Stepwise mutation of an antibody Fv against a STAS/SEC14 protein

The target was a STAS/SEC14 domain-containing protein from Maribacter sp.

Target sequence: MSIAIKHKVFKDFLRVEFKGKRTPGEELEEGIAAWKQVADMARNTNLNRIMVVSRVKGRLPAESAFNITQSLDIIGWQVDFIIAGVVPDKIAFTNLSIFETIMQNLGYEGKIFEQEGDAKKWLLSI

Starting Fv: VH: QVQLVQSGAEVKKPGASVKVSCKASGYNTDFHLMHWVRQAPGQRLEWMGWIKLYNGKTKYSQKFQGRVTITRDTSASTAYMELSSLRSEDTAVYYCAGRPLSDISLSSSTYWGQGTLVTVSS VL: DIQMTQSPSTLSASVGDRVTITCRASQSIIKVLAWYQQKPGKAPKLLIYDASKLASGVPSRFSGSGSGTEFTLTISSLQPDDFATYYCQQGLDIPFTFGQGTKVEIK

The two are predicted to dock like this:
Amino acid sequence: MSIAIKHKVFKDFLRVEFKGKRTPGEELEEGIAAWKQVADMARNTNLNRIMVVSRVKGRLPAESAFNITQSLDIIGWQVDFIIAGVVPDKIAFTNLSIFETIMQNLGYEGKIFEQEGDAKKWLLSI
Amino acid sequence: QVQLVQSGAEVKKPGASVKVSCKASGYNTDFHLMHWVRQAPGQRLEWMGWIKLYNGKTKYSQKFQGRVTITRDTSASTAYMELSSLRSEDTAVYYCAGRPLSDISLSSSTYWGQGTLVTVSS
Amino acid sequence: DIQMTQSPSTLSASVGDRVTITCRASQSIIKVLAWYQQKPGKAPKLLIYDASKLASGVPSRFSGSGSGTEFTLTISSLQPDDFATYYCQQGLDIPFTFGQGTKVEIK
């Protein structure tokens, strides 16, 4: 796996950080594996508030992002999970807004942010 | 195995309200979202809204905003749709539709209720 | 709202014919497109989801293709059970709009 994951458990939420570089042609498989680890961590810590900070390099193709949102059963994403995504790169942030919409239309609580402080404030307010 | 069973047909006068129920029965009755969709005679299907059965959160089509209320009774695995201020153009078959919890990555609906005819006439 | 336009509105065909129905979205819906079959007096039945994935229990003569704004449902060899009305639906953004339908009739 070319995406490295580190995490920290707080009293009220799980913070996960993705680092590394995507492998061209394997973006879907790497993504599913990474998000499955996040879901496992949330279940194992009994936390449903999750912050994910993405510092991964390399483009995520739109088709791979779409297919990840269609793999939530394999990922093990639970309906009570609340996710705040932190995407500091503005181009990546703009490109991911459609997938925020898809997740919300599937009934999942989630929002993306450019800044970690804004994400934490939102995540803990709801 | 999984069935969505709706309440029976109703006849209403303009200005009244109607409340249609939708109960999940059979094996694996856990649903993530329950959608409400209507179909007027000879017309296309029209999405009205959904309810997230876990917490009761709803989203509505803007067309029905202010007139539609979707609710749930978690103890009975039942969703309800109430449409107020009825007009003759609200005459339609009303369906509930949803996905089992185990199939939550899909944006479409596998299970549909049998439909409830609501007739609005003076 | 994302508008969904089907063509043709009505199609006459014989058993064994290859049938193709087209659905166009007013803006890109990526692949968030479903196809439903509906017979008179019955609820819709899901045939295809995510533009091309066959729903459980649906015969393999049904297939779907497309992405973006243009989508196609194909029945490779029409059977008597396939005379029905077909609807596409986009699931990308609320309201989740349906096409106007395509009625497939016996010629």
């Amino acid at each position: 796996m070319s995406i490295a994951i580190k995490h920290k458990v707080f009293k009220d939420f799980l913070r996960v950080e993705f680092k590394g570089k995507r492998t061209p042609g394997e973006e879907l498989e790497e993504g599913i594996a990474a998000w499955k680890q996040v879901a496992d961590m949330a279940r194992n810590t009994n936390l449903n508030r999750i912050m994910v900070v993405s510092r991964v390099k390399g483009r995520l193709p739109a088709e791979s992002a779409f297919n990840i949102t269609q793999s939530l059963d394999i990922i093990g994403w639970q309906v009570d999970f609340i996710i705040a995504g932190v995407v500091p790169d503005k181009i990546a942030f703009t490109n991911l807004s459609i997938f925020e919409t898809i997740m919300q239309n599937l009934g999942y609580e989630g929002k993306i942010f450019e800044q970690e402080g804004d994400a934490k404030k939102w995540l803990l307010s709801i | 195995q999984v069935q969505l069973v709706q309440s029976g047909a109703e006849v209403k006068k303009p200005g009244a309200s109607v409340k249609v129920s939708c109960k999940a029965s059979g094996y694996n009755t856990d649903f993530h979202l329950m959608h409400w969709v209507r179909q007027a005679p000879g017309q296309r299907l029209e999405w009205m809204g959904w309810i997230k059965l876990y917490n009761g959160k709803t989203k509505y089509s803007q067309k029905f905003q202010g007139r539609v209320t979707i609710t749930r009774d978690t103890s009975a695995s039942t969703a309800y749709m109430e449409l107020s201020s009825l007009r003759s153009e609200d005459t339609a078959v009303y369906y509930c539709a949803g996905r089992p919890l185990s199939d939550i990555s899909l944006s479409s609906s596998t299970y549909w209720g049998q439909g409830t005819l609501v007739t609005v006439s003076s | 709202d994302i508008q969904m336009t089907q063509s043709p509105s009505t199609l006459s065909a014989s058993v064994g014919d290859r049938v193709t129905i087209t659905c166009r979205a007013s803006q890109s819906i990526i692949k968030v497109l479903a196809w439903y079959q509906q017979k008179p007096g019955k609820a819709p039945k899901l045939l295809i989801y995510d533009a091309s994935k066959l729903a459980s229990g649906v015969p393999s003569r049904f297939s779907g293709s497309g992405s973006g704004t243009e989508f196609t449902l194909t029945i490779s060899s029409l059977q008597p059970d396939d005379f029905a009305t077909y609807y596409c639906q986009q699931g990308l953004d609320i309201p989740f709009t349906f096409g106007q339908g395509t009625k497939v009739e016996i010629k």

All structures and effects here came from computation, and none was confirmed by experiment.

The first step made L:I30Y+L:V32L in CDR-L1, where both original residues lay against target F66 (H: and L: mark the binder's heavy and light chains, target residues have no prefix, and each chain is numbered sequentially). The pair was predicted to be helpful and became the reference, the design on which further mutations were made and judged. Both larger side chains stayed on F66 and may have covered its ring better. The gain came even though L:K31 lost its salt bridge to E63.

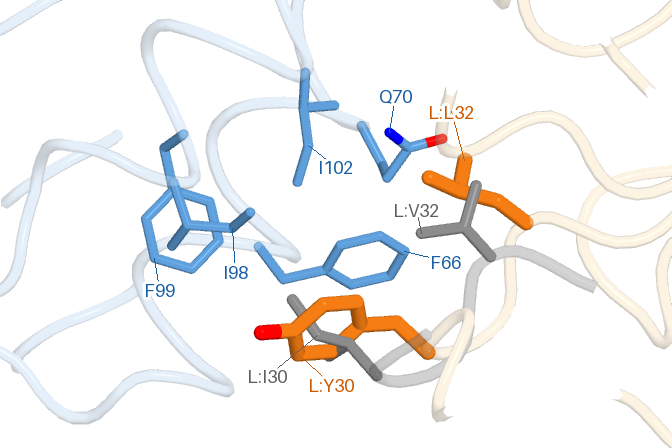
L:I30Y+L:V32L near F66, Q70 and I102, with old side chains gray, new ones orange and target residues blue. The close-ups each come from a single predicted structure, whose polar contacts are dashed; the text counts only contacts that most of the models share.

Step 2 introduced H:L33E in CDR-H1, replacing a leucine that rested on G107. This was predicted to be very harmful and was dropped. No reliable binding arrangement emerged. The site probably could not accommodate a charge shielded from water.

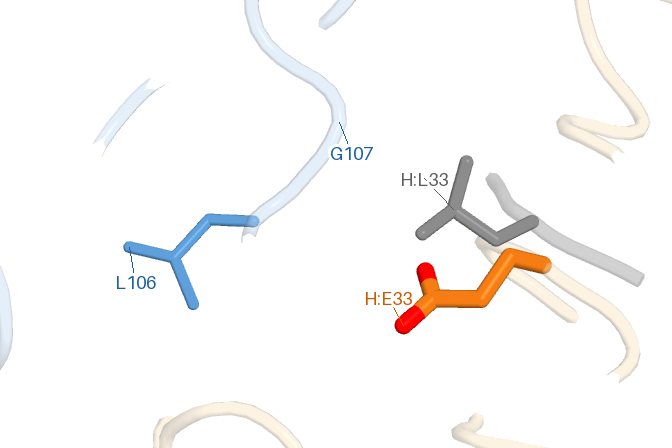
H:L33E beside target L106 and G107.

Step 3 tried H:L33E+L:Y30F+L:L32M, changing the same leucine on G107 and two residues on F66. Again the change was predicted to be very harmful, and the reference stood. The Fv could not be placed with confidence. Since H:L33E had done that alone, little could be learned about the light-chain mutations.

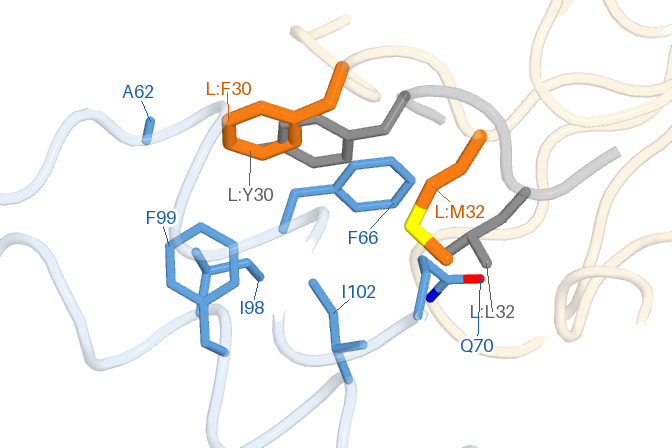
L:Y30F+L:L32M among A62, F66 and I102.

Step 4 was H:L101I+H:S107R+L:D50E. In CDR-H3, H:L101 had contacted V79 and H:S107 had grazed target L106, while L:D50 in CDR-L2 only just reached Q70. The set was predicted to be harmless but brought no gain, so it was not kept. The isoleucine held V79, the arginine brushed Q70 and L106, and the longer glutamate settled against Q70. H:L106 lost contact with Y108, so small gains and losses may have cancelled.

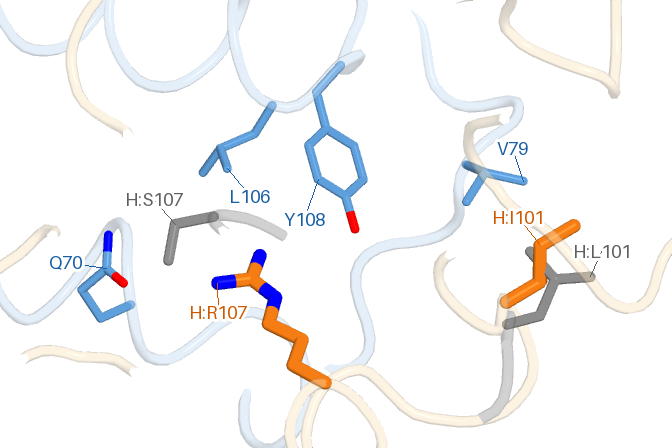
H:S107R+H:L101I near Q70, V79, L106 and Y108, with the old binder overlaid on the new pose.

In step 5, L:K31V+L:L92M replaced a CDR-L1 lysine lying on F66 and a CDR-L3 leucine lying on I102. The effect was predicted to be neutral, leaving the reference unchanged. The valine met Q70 instead, the methionine spanned F66 and I102, and H:K59 gained a hydrogen bond to N105. The new packing was apparently worth about as much as the old.

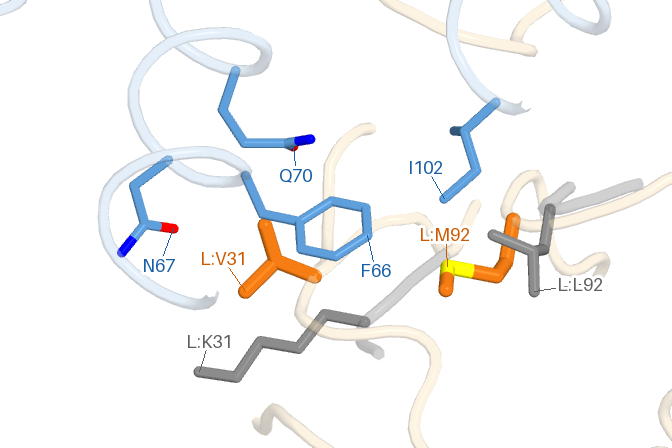
L:K31V+L:L92M with F66, Q70 and I102.

Step 6 combined H:H32D+H:S105G+L:I94S. H:H32 in CDR-H1 had sat against V79 and Y108 and hydrogen-bonded to the G107 backbone. H:S105 in CDR-H3 had no consistent partner, and L:I94 in CDR-L3 had leaned on N105. Predicted to be harmful, the combination was discarded. The aspartate kept only V79, the serine scarcely reached N105, and H:L33 and H:L106 came away from G107 and Y108, respectively. Hydrogen bonds formed from the glycine backbone to Y108, from H:K59 to N105 and from H:R99 to the target L106 backbone, and H:I104 met W77. These gains seemingly could not repay the lost packing.

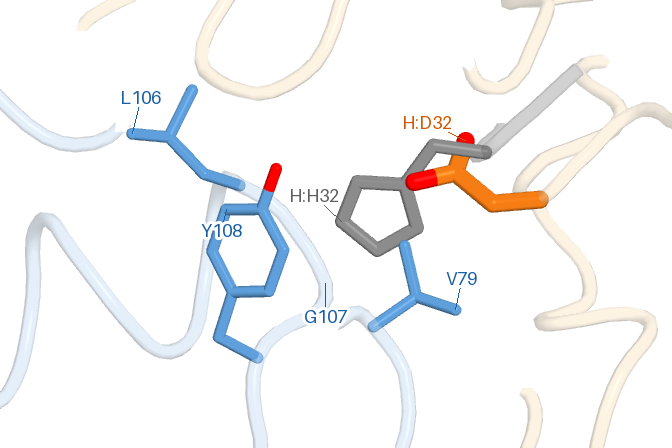
H:H32D with V79, G107 and Y108.

Step 7 made H:L101I+H:S107A+L:F96I. The leucine had touched V79, the serine had skimmed target L106, and the CDR-L3 phenylalanine had pressed on N105. This was predicted to be very harmful and was not kept. The modelled complex was too uncertain to read contacts from. H:L101I had been tolerated in step 4, so suspicion fell on the loss of the aromatic ring, although H:S107A could not be excluded.

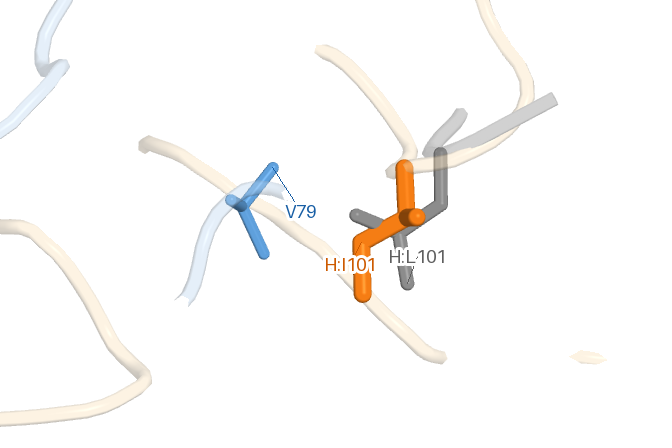
H:L101I next to V79.

Step 8 tested H:H32Q+L:D93H+L:I94L. The histidine had engaged V79, Y108 and the G107 backbone, while in CDR-L3 L:D93 had hydrogen-bonded to N105 and L:I94 had packed against it. The mutations were predicted to be harmful and were set aside. The glutamine kept the packing but bonded to Y108 instead of G107. L:H93 hardly reached N105, L:L94 stayed on it, and H:K52 gained contact with V79. Losing the original hydrogen bonds was a plausible cause.

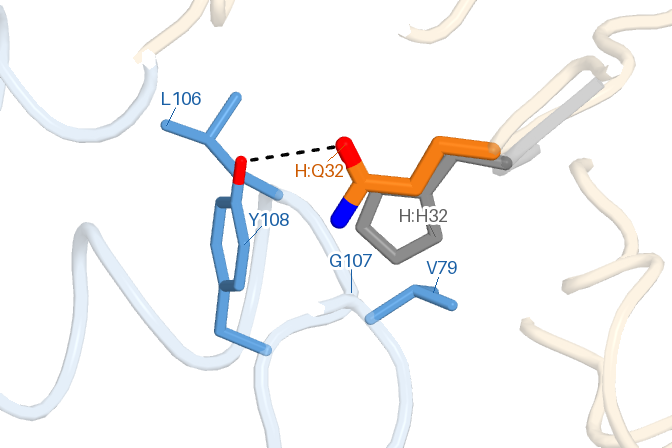
H:H32Q among V79, G107 and Y108.

Step 9 made H:K57L in CDR-H2, where the lysine had formed a salt bridge with E109. The mutation was predicted to be helpful and entered the reference. The leucine packed against E109, and H:K52 lost its packing on G107. A salt bridge can contribute little once the cost of stripping water from its charges is paid, which may explain why a nonpolar contact served better.

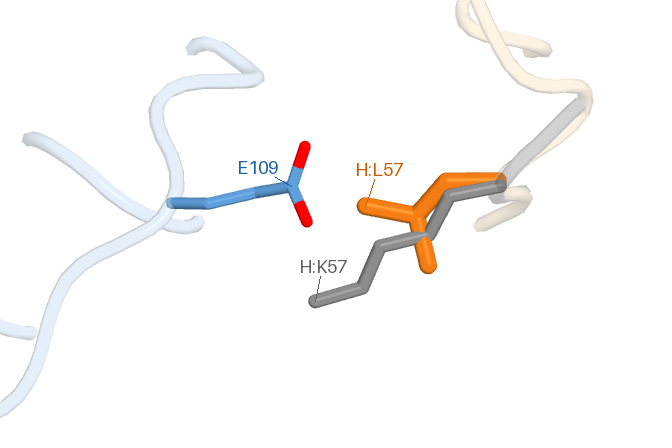
H:K57L beside E109.

Step 10 changed CDR-L1 with L:Y30I+L:K31L+L:L32A, where all three outgoing residues had rested on F66. Together they were predicted to be helpful, giving a new reference. All still touched F66, but L:I30 also reached A62 and E63, L:L31 reached E63, and L:D50 joined in on F66. In the heavy chain, H:H32 moved its hydrogen bond from the backbone of G107 to that of target L106, H:L33 left G107, and H:K52 regained G107 while losing a salt bridge to E109. Broader nonpolar coverage of the target helix probably helped, though no single mutation could be credited.

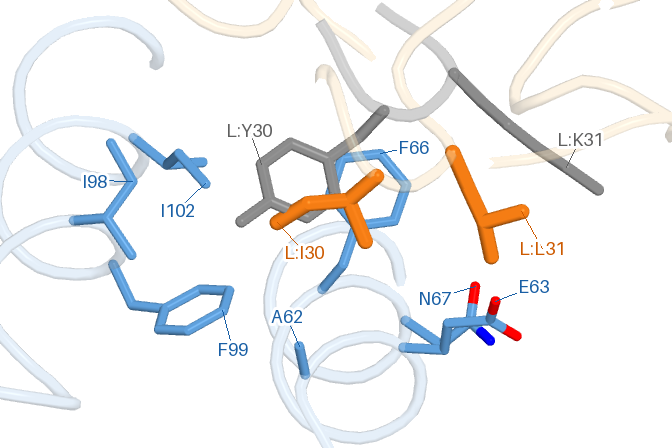
L:Y30I+L:K31L with A62, E63 and F66.

Step 11 was H:N55Q+H:S102L+L:I30V. H:N55 in CDR-H2 and H:S102 in CDR-H3 had made only glancing contact with E109 and D73, respectively, whereas L:I30 had covered A62, E63 and F66. The set was predicted to be very harmful and was rejected. The valine kept the same partners, the glutamine grazed V79, and the leucine found no steady contact. H:K52 lost its packing and backbone hydrogen bond at V79, and H:H32 came off G107. That loosened grip on the target's loops may have caused the drop.

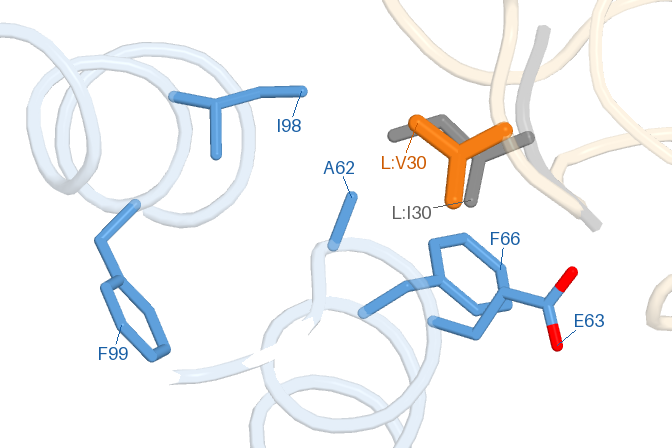
L:I30V near A62, E63 and F66.

In step 12, H:L33V+H:L101K+L:L31Y replaced three leucines: the first on target L106, the second at the edge of V79, and the third on E63 and F66. The change was predicted to be harmful, so the reference stayed. The shorter valine only brushed L106 and G107. The lysine packed on V79, the tyrosine kept E63 and F66, and H:H32 gained a hydrogen bond to the G107 backbone. Poorer filling at H:33 was a possible reason, but it was not tested alone.

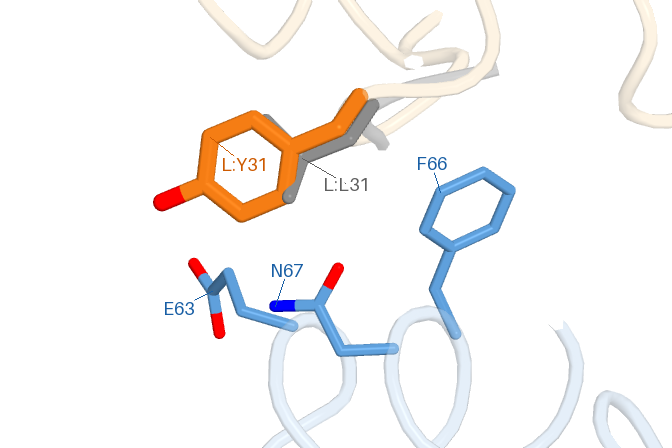
L:L31Y with E63, F66 and N67.

Step 13 introduced H:W50Y+L:L31D+L:D93Q. The CDR-H2 tryptophan had covered N105 and G107 and bonded to the N105 backbone, L:L31 had lain on E63 and F66, and L:D93 had bonded to N105. These mutations were predicted to be very harmful and went no further. The tyrosine hydrogen-bonded to the backbones of Q104, N105 and G107 but no longer packed on G107, and L:Q93 lost the bond to N105. L:D31 stayed on F66 with its negative charge close to E63. Repulsion and lost contacts likely outweighed the added bonds.

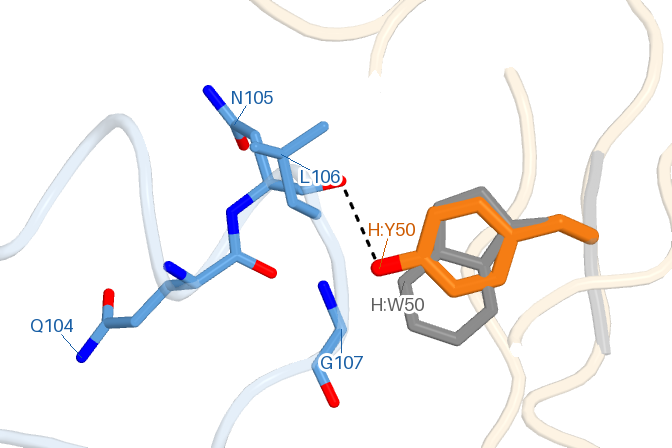
H:W50Y alongside Q104, N105 and G107.

Step 14 made H:L106I+L:L31K+L:A32V. H:L106 in CDR-H3 had touched target L106, L:L31 had touched E63 and F66, and L:A32 had touched F66. The combination was predicted to be very harmful and was not adopted. Those contacts all survived, while the isoleucine added Q70, the lysine formed a salt bridge with E63, and H:L33 regained G107. The contacts did not explain the loss.

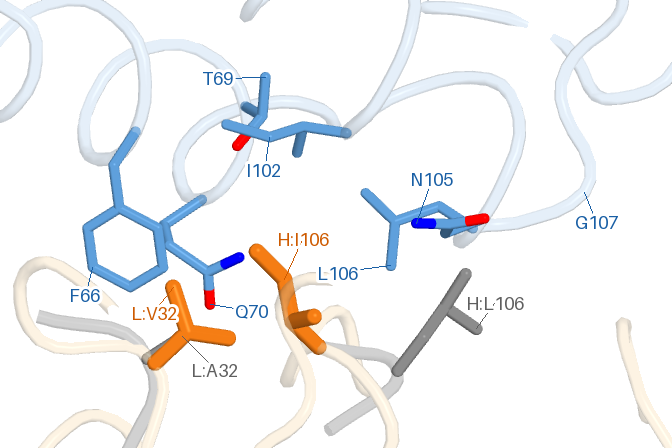
H:L106I+L:A32V near target F66, Q70 and L106.

The best design was the reference from step 10, which was predicted to be far better than the start. It carried H:K57L+L:K31L+L:V32A, with L:30 back at its original isoleucine.

Final Fv: VH: QVQLVQSGAEVKKPGASVKVSCKASGYNTDFHLMHWVRQAPGQRLEWMGWIKLYNGLTKYSQKFQGRVTITRDTSASTAYMELSSLRSEDTAVYYCAGRPLSDISLSSSTYWGQGTLVTVSS VL: DIQMTQSPSTLSASVGDRVTITCRASQSIILALAWYQQKPGKAPKLLIYDASKLASGVPSRFSGSGSGTEFTLTISSLQPDDFATYYCQQGLDIPFTFGQGTKVEIK

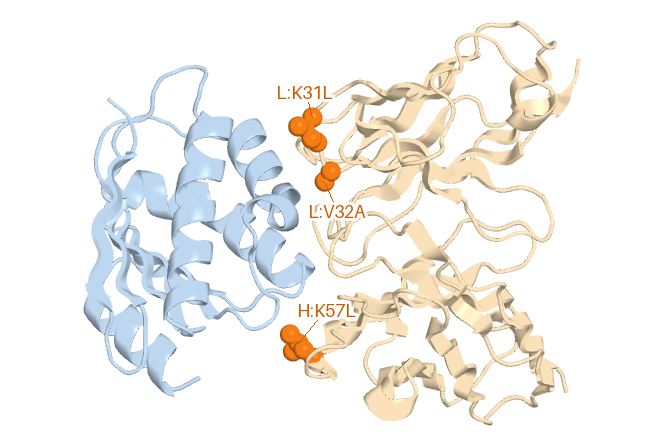
The final complex, with the target pale blue, the binder pale orange and side chains that differ from the start as orange spheres.

Overall, the predictions favored a nonpolar CDR-L1 over the helix bearing A62, E63 and F66, best supplied by L:I30, L:L31 and a small L:A32, with L:L92 on nearby I102. Around N105 they favored keeping aromatic H:W50 and L:F96, aliphatic L:I94 and hydrogen-bonding L:D93. At V79 and target L106 to Y108, they favored H:H32 and H:K52 bonding to backbone, with leucine at H:33. Opposite E109, they preferred leucine to lysine at H:57. Only H:33 and H:57 were mutated alone, so the other preferences remained inferences. The predictions argued against acidic side chains at H:33, and probably at H:32 and L:31, and against giving up close packing for extra hydrogen bonds or salt bridges.